Q: The target is the cyclin-dependent kinases regulatory subunit.

Target sequence: MTLRIAHKQIYYSDKYFEEHYEYRHVMVPRELSKQVPKTHLISEEEWRRLGIQQSLGWVHYMIHEPDLHILLFRRPLPKEQQK

Starting binder: PEVRARVFAYENLDGEDMLLVPTAVKDVPEGQKVRVLITDAKTGKPLREAQDSTVREGLIPAVSVPAPKGTRLDIRVTFLDDDGNETETVTVSQ

Folding the sequences together gives this model.
């Protein structure tokens, strides 16, 4: 069985949590990475057009310049979890 | 000040093993200048040159270093004053 065949897809990391936000990163294939701007954060409409599928509220909050195919996302935690 | 780092392994577009190191800070003013050096905790060897950056919204910009999955890291965050002088270093091991 060859696991590499599935790696041409969008990859979604596990989430991690800091104070008021949950975080994750999303890795897009090389072809899609060419559509990621180097100069500004992208909107929800823009990352959905890239094919990223995640629930409401995720915000592209930081450009990872060494590897632009990695998009860094965060989302506010629900009030119950902000402790 | 408090520093918390996480480490995620990935393969970059050239096929190289990399570690992504997002870092959060607490009780650090907006705009604080910092110098980040990530070393292999076992050997003490820097995995890349130190990087200066600026704290924004409780975050230090994430750093990527070449290293295989499972490499233990020391993340050294040095705070810089207005003249660029090093003041305090906080080290987190991951």
């Amino acid at each position: 069985m060859t696991l590499r065949i599935a790696h041409k897809q969008i990859y979604y990391s596990d989430k991690y949590f800091e104070e008021h936000y949950e975080y994750r990163h999303v890795m897009v294939p090389r072809e899609l990475s060419k559509q990621v701007p180097k100069t500004h954060l992208i909107s929800e409409e823009e990352w959905r057009r890239l094919g990223i599928q995640q629930s409401l509220g995720w915000v592209h909050y930081m450009i990872h310049e060494p590897d632009l195919h990695i998009l860094l996302f965060r989302r506010p935690l629900p009030k119950e979890q902000q402790k | 000040p408090e520093v918390r780092a996480r480490v995620f392994a990935y393969e970059n577009l050239d096929g190289e093993d990399m570690l992504l190191v997002p870092t959060a800070v607490k009780d650090v003013p907006e705009g604080q200048k910092v110098r980040v050096l990530i070393t292999d905790a076992k050997t003490g060897k820097p995995l890349r040159e130190a990087q200066d950056s600026t704290v924004r919204e409780g975050l230090i910009p994430a750093v990527s270093v070449p290293a295989p999955k499972g490499t233990r890291l020391d993340i050294r965050v040095t705070f810089l004053d207005d003249d660029g002088n090093e003041t305090e270093t906080v080290t987190v091991s991951q």

A: Nothing here is measured in a lab: the structures and the effect of every change are computed predictions.

Q: What does P22Q+E30D do to the binder?

A: Predicted affinity is lower. Binder P22, in strand 2, rests against target Y16, and glutamine keeps that contact while adding a hydrogen bond. Position 30 makes no lasting contact either way. A polar amide may suit this aromatic patch poorly, but the substitutions aren't separated. The starting design remains the current lead.

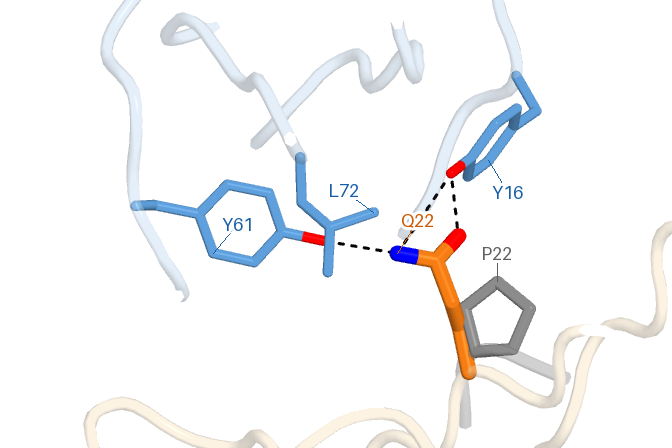
P22Q near target Y16, Y61 and L72, with the old side chain gray, the new one orange and target residues blue. In every panel, a dashed line is a polar contact in that particular model; the discussion ignores those that don't recur across predictions.

Q: And L13E+P22L?

A: The calculation favors it, and it becomes the current lead. In a binder loop, E13 keeps leucine's backbone hydrogen bond to target R30 and its packing on R30 and H69, and adds a hydrogen bond to S33. Binder L22 offers target Y16 a larger nonpolar side chain. Either could be responsible.

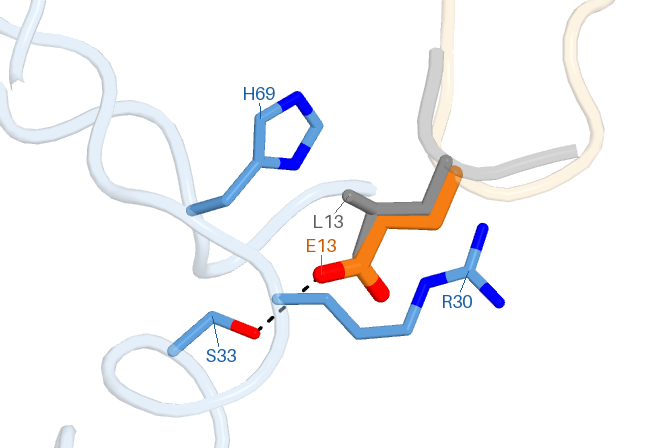
L13E beside target R30, S33 and H69.

Q: What happens with the reversion E13L?

A: It is predicted to stabilize the complex, despite losing the hydrogen bond to target S33. Leucine may pack better against target H69 and the long side chain of R30. This mutant is the new current lead and differs from the start only by P22L, which therefore accounts for the gain.

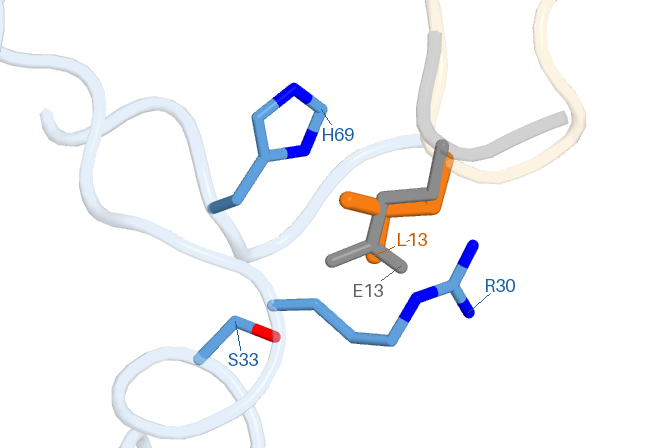
E13L beside target R30, S33 and H69.

Q: How about D14N, next along that loop?

A: Predicted affinity is about the same, so it isn't kept. Both side chains only graze target R30, and the negative charge seems dispensable here.

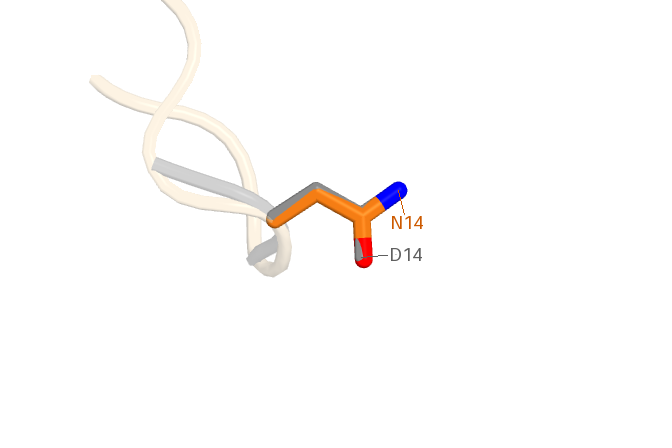
D14N, with no target residue near enough to be drawn.

Q: What about Y10F+L13D?

A: The pair is strongly disfavored by the calculation. In binder strand 1, F10 still lies against target M27, D67, H69 and I70, but lacks the hydroxyl that hydrogen-bonded to D67. The short, charged D13 keeps the backbone bond to target R30 but loses the packing on R30 and H69. Both losses could matter.

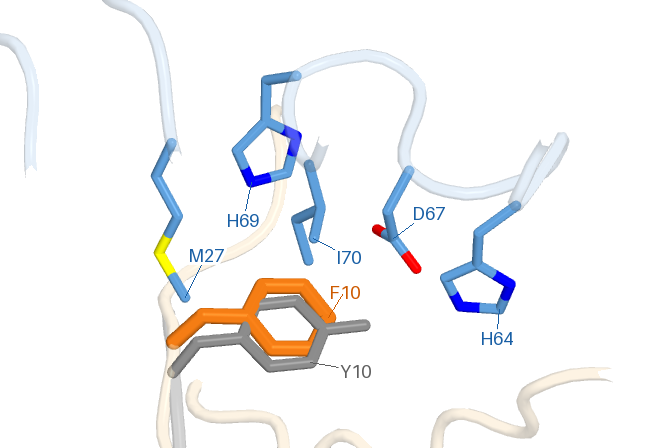
Y10F among target M27, D67, H69 and I70.

Q: And F8W, also in strand 1?

A: Predicted affinity is much lower. Tryptophan meets the same target residues as phenylalanine, Y16 and H25, so the contacts don't explain the drop. The larger ring system may simply fit badly.

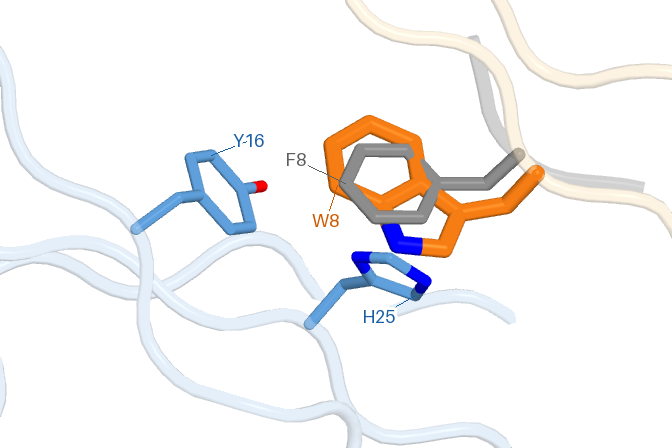
F8W against target Y16 and H25.

Q: What does D14L+S64N give?

A: It is predicted to destabilize the complex greatly. Position 14 still only brushes target R30. In binder strand 5, S64 hydrogen-bonds to target H64, whereas asparagine leans on that histidine and bonds to D67 instead. Binder L20 also loses contact with target H25. That rearrangement may be the cost, though D14L could contribute.

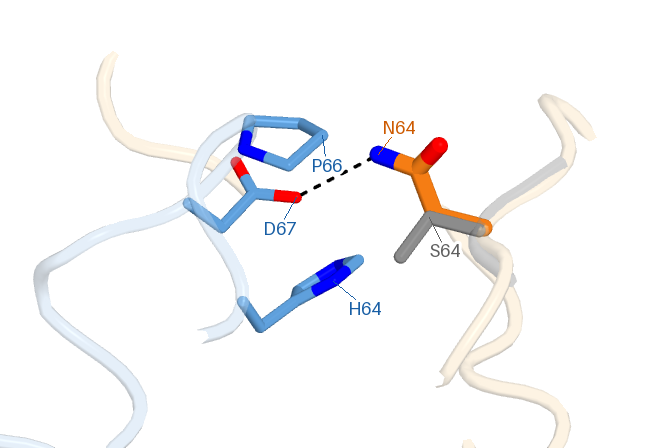
S64N near target H64, P66 and D67.

Q: How does F8L+A24G fare?

A: The calculation disfavors it heavily. Binder L8 still reaches target Y16 and H25, but without an aromatic ring. Glycine loses alanine's contact with target E18 and may loosen strand 2. Binder R6 also loses its hydrogen bond to the backbone of target F17, and binder L20 leaves target H25. Neither substitution can be singled out.

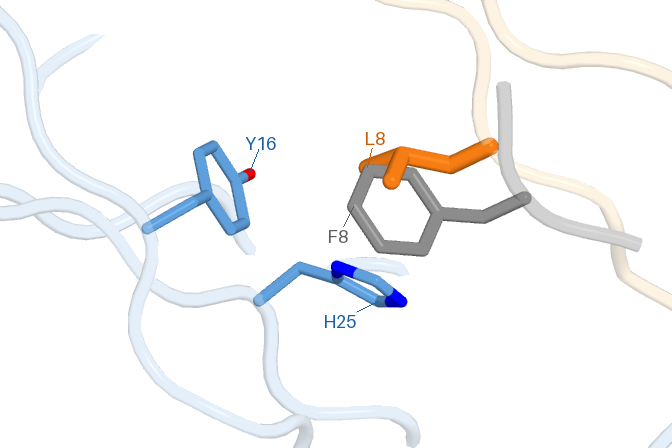
F8L against target Y16 and H25.

Q: What about L22R?

A: Predicted affinity falls sharply. Arginine packs against target Y16 and Y23, hydrogen-bonds to Y16 and forms a salt bridge with E18, while binder A24 loses its contact with E18. The new bonds probably fail to repay the cost of partly burying a charge among aromatic rings.

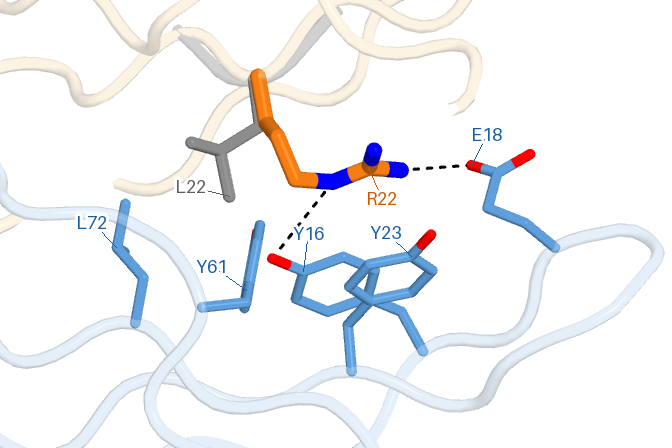
L22R among target Y16, E18 and Y23.

Q: And Y10Q+L59A?

A: The complex is predicted to be far less stable. Binder Q10 keeps target M27 and hydrogen-bonds to H25, but gives up D67, H69 and I70. In a binder loop, L59 lay against target Y23, Y61 and M62, which alanine is too short to hold. Two patches lose packing at once, and new contacts elsewhere don't compensate.

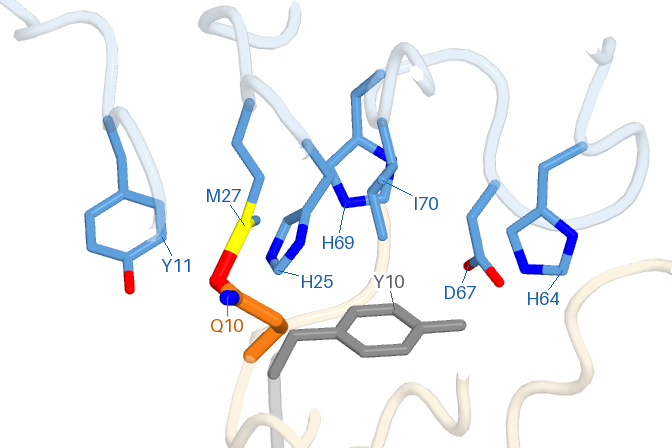
Y10Q near target H25, M27, D67, H69 and I70.

Q: What does L13F+S64T do?

A: It is disfavored by the calculation. Binder F13 keeps leucine's contacts and extends to target P29 and S33, while T64 retains the hydrogen bond to target H64. The contacts offer no clear reason for the decline.

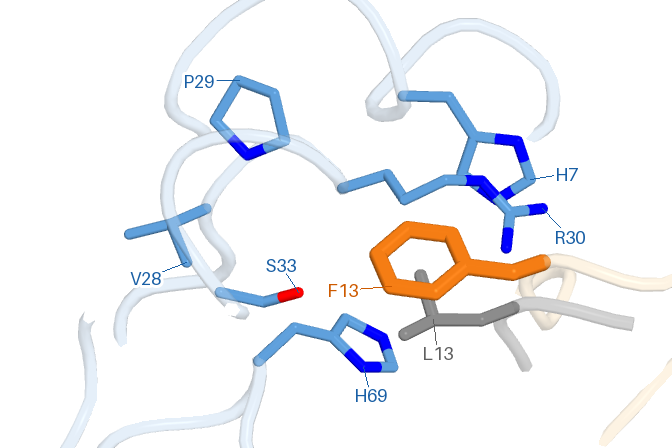
L13F beside target P29, R30, S33 and H69.

Q: How about L22I+L59I?

A: The calculation shows little difference, and the current lead stays. Binder I22 sits against target Y16 as leucine did. I59 keeps target Y23 but loses Y61 and M62, and binder P61 picks up M62. Together, these similar nonpolar side chains are tolerated.

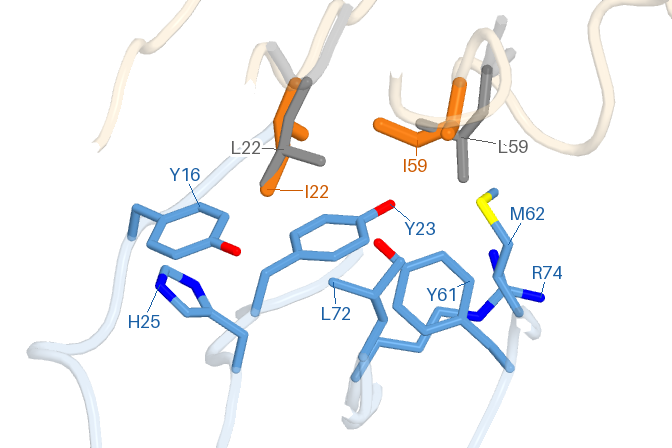
L22I and L59I near target Y16, Y23, Y61 and M62.

Q: And L22F+I60M?

A: Predicted affinity is higher, making this the current lead. Where leucine met only target Y16, the ring of binder F22 spans Y16, E18 and Y23. Loop position 60 hardly reaches target M62 with either side chain. Broader nonpolar packing at 22 is the likelier cause, though this mutant doesn't isolate it.

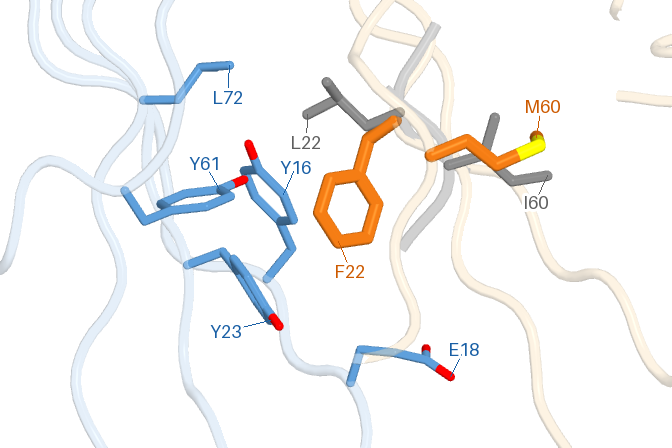
L22F and I60M, with target Y16, E18, Y23 and Y61.

Q: What happens with L20Q+E57W?

A: It is strongly disfavored, and the prediction no longer places the binder reliably, so new contacts can't be described. Binder L20, in strand 2, had packed against target H25 and H64, and loop residue E57 had paired with target R74. The mutant makes the first position polar and removes the charge from the second, and either could be damaging.

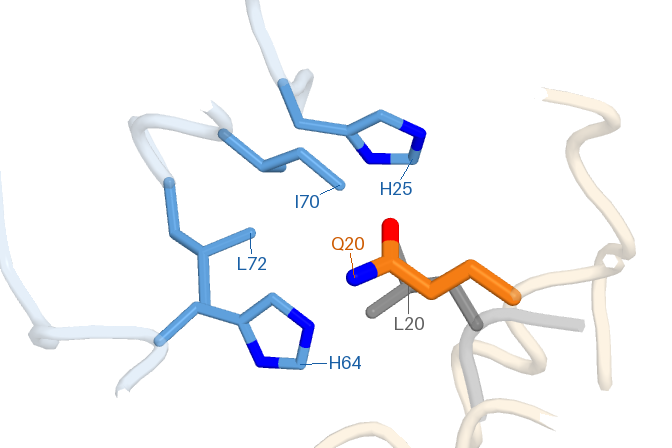
L20Q near target H25, H64, I70 and L72.

Q: What about T54P, in strand 4?

A: Predicted affinity is essentially unchanged, and it isn't carried forward. Neither residue has a steady contact with the target. The salt bridge from binder E57 to target R74 disappears amid other shifts, suggesting that it isn't essential.

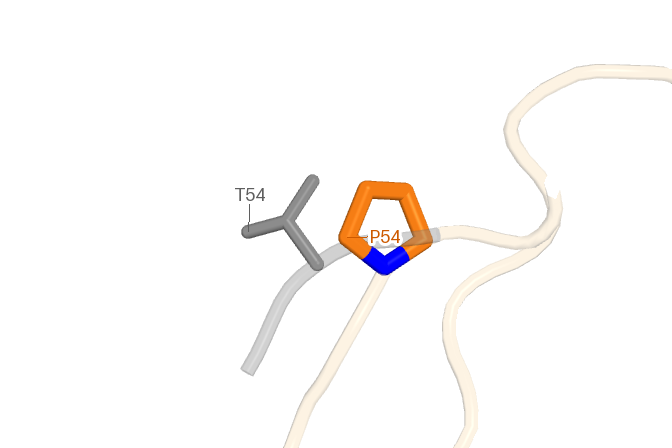
T54P, with no target residue close enough to appear.

Q: And L13I+L59I?

A: The calculation favors neither this mutant nor the current lead, which stays. Binder I13 keeps the backbone bond to target R30 and the contact with H69, though it stops packing on R30. I59 touches target Y23 and Y61, as leucine does in this lead. Isoleucine seems an adequate stand-in at both.

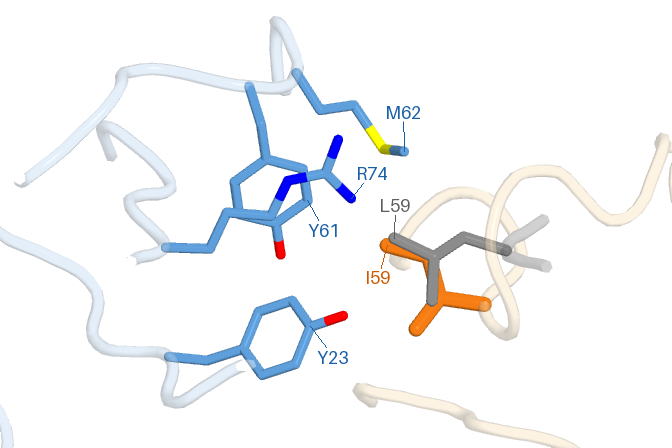
L59I near target Y23, Y61 and M62.

Q: What does F22P do?

A: It is predicted to destabilize the complex. Proline keeps target Y16 but loses E18 and Y23. With binder M60 unchanged, this shows that phenylalanine is favored over the original proline, probably because it covers more of the patch.

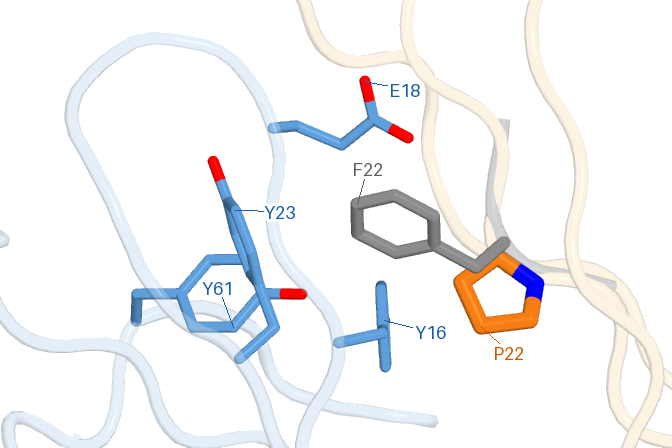
F22P near target Y16, E18 and Y23.

Q: How does L13Y+L59H compare?

A: Predicted affinity is about level, so the current lead stands. Binder Y13 adds packing on target P29 and S33 and hydrogen bonds to the target backbone from V28 to R30. H59 keeps target Y61, exchanges Y23 for M62 and hydrogen-bonds to R74, which loses its salt bridge with binder E57. Gains and losses may cancel.

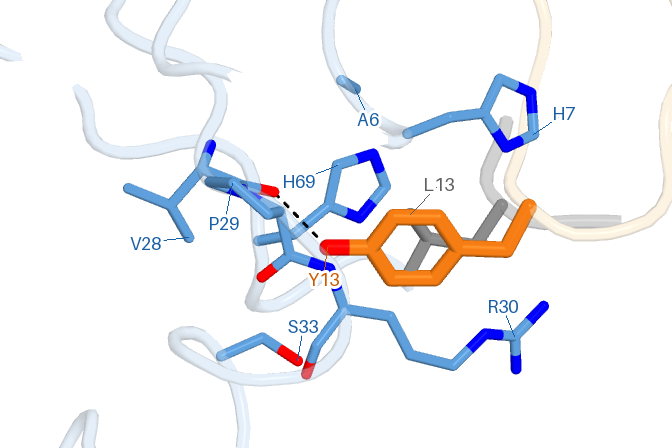
L13Y beside target V28, P29, R30, S33 and H69.

Q: And F22I+E57D?

A: Predicted affinity is much lower. Binder I22 touches only target Y16, giving up E18 and Y23, while D57 keeps the salt bridge to target R74. Losing the ring probably hurts, but proline lost the same contacts at less cost, so the shorter acid may contribute too.

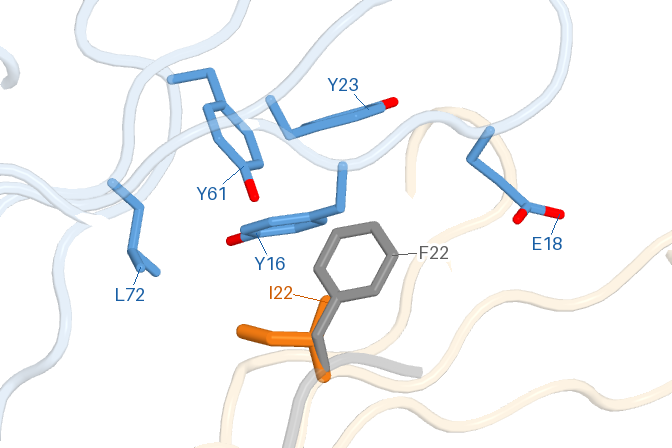
F22I near target Y16, E18 and Y23.

Q: Which design is best overall?

A: The starting binder with P22F+I60M, whose predicted affinity is much higher than the start's and whose interface is modelled with confidence.

Final binder: PEVRARVFAYENLDGEDMLLVFTAVKDVPEGQKVRVLITDAKTGKPLREAQDSTVREGLMPAVSVPAPKGTRLDIRVTFLDDDGNETETVTVSQ

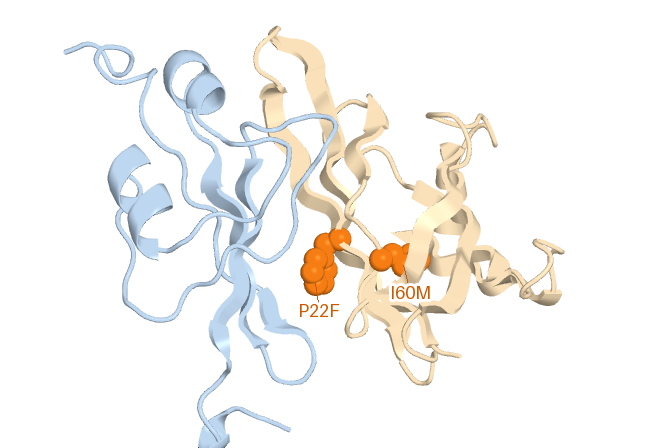
The whole final complex, with the target pale blue, the binder pale orange and the side chains that differ from the start as orange spheres.

Q: What does this target want from a binder?

A: The predictions favor nonpolar and aromatic side chains laid across its strands. The clearest gain is at binder position 22, where phenylalanine covers target Y16, E18 and Y23. Leucine there also improves on proline, while arginine is strongly disfavored. Binder position 8, against target Y16 and H25, favors phenylalanine over tryptophan.

Paired substitutions suggest, less firmly, keeping binder Y10 with its hydroxyl on target D67, L20 against target H25 and H64, A24 against target E18, and S64 bonded to target H64. Binder position 13, by target R30 and H69, favors leucine over glutamate. Position 59, by target Y23 and Y61, appears to tolerate leucine, isoleucine or histidine, while the mutant with alanine fares poorly. Around these, binder R4 and R6 pair with target E18, and binder E57 with target R74, though that last bridge seems dispensable.

The predictions argue against shrinking the central side chains or trading nonpolar packing for charge, even when that adds hydrogen bonds or salt bridges.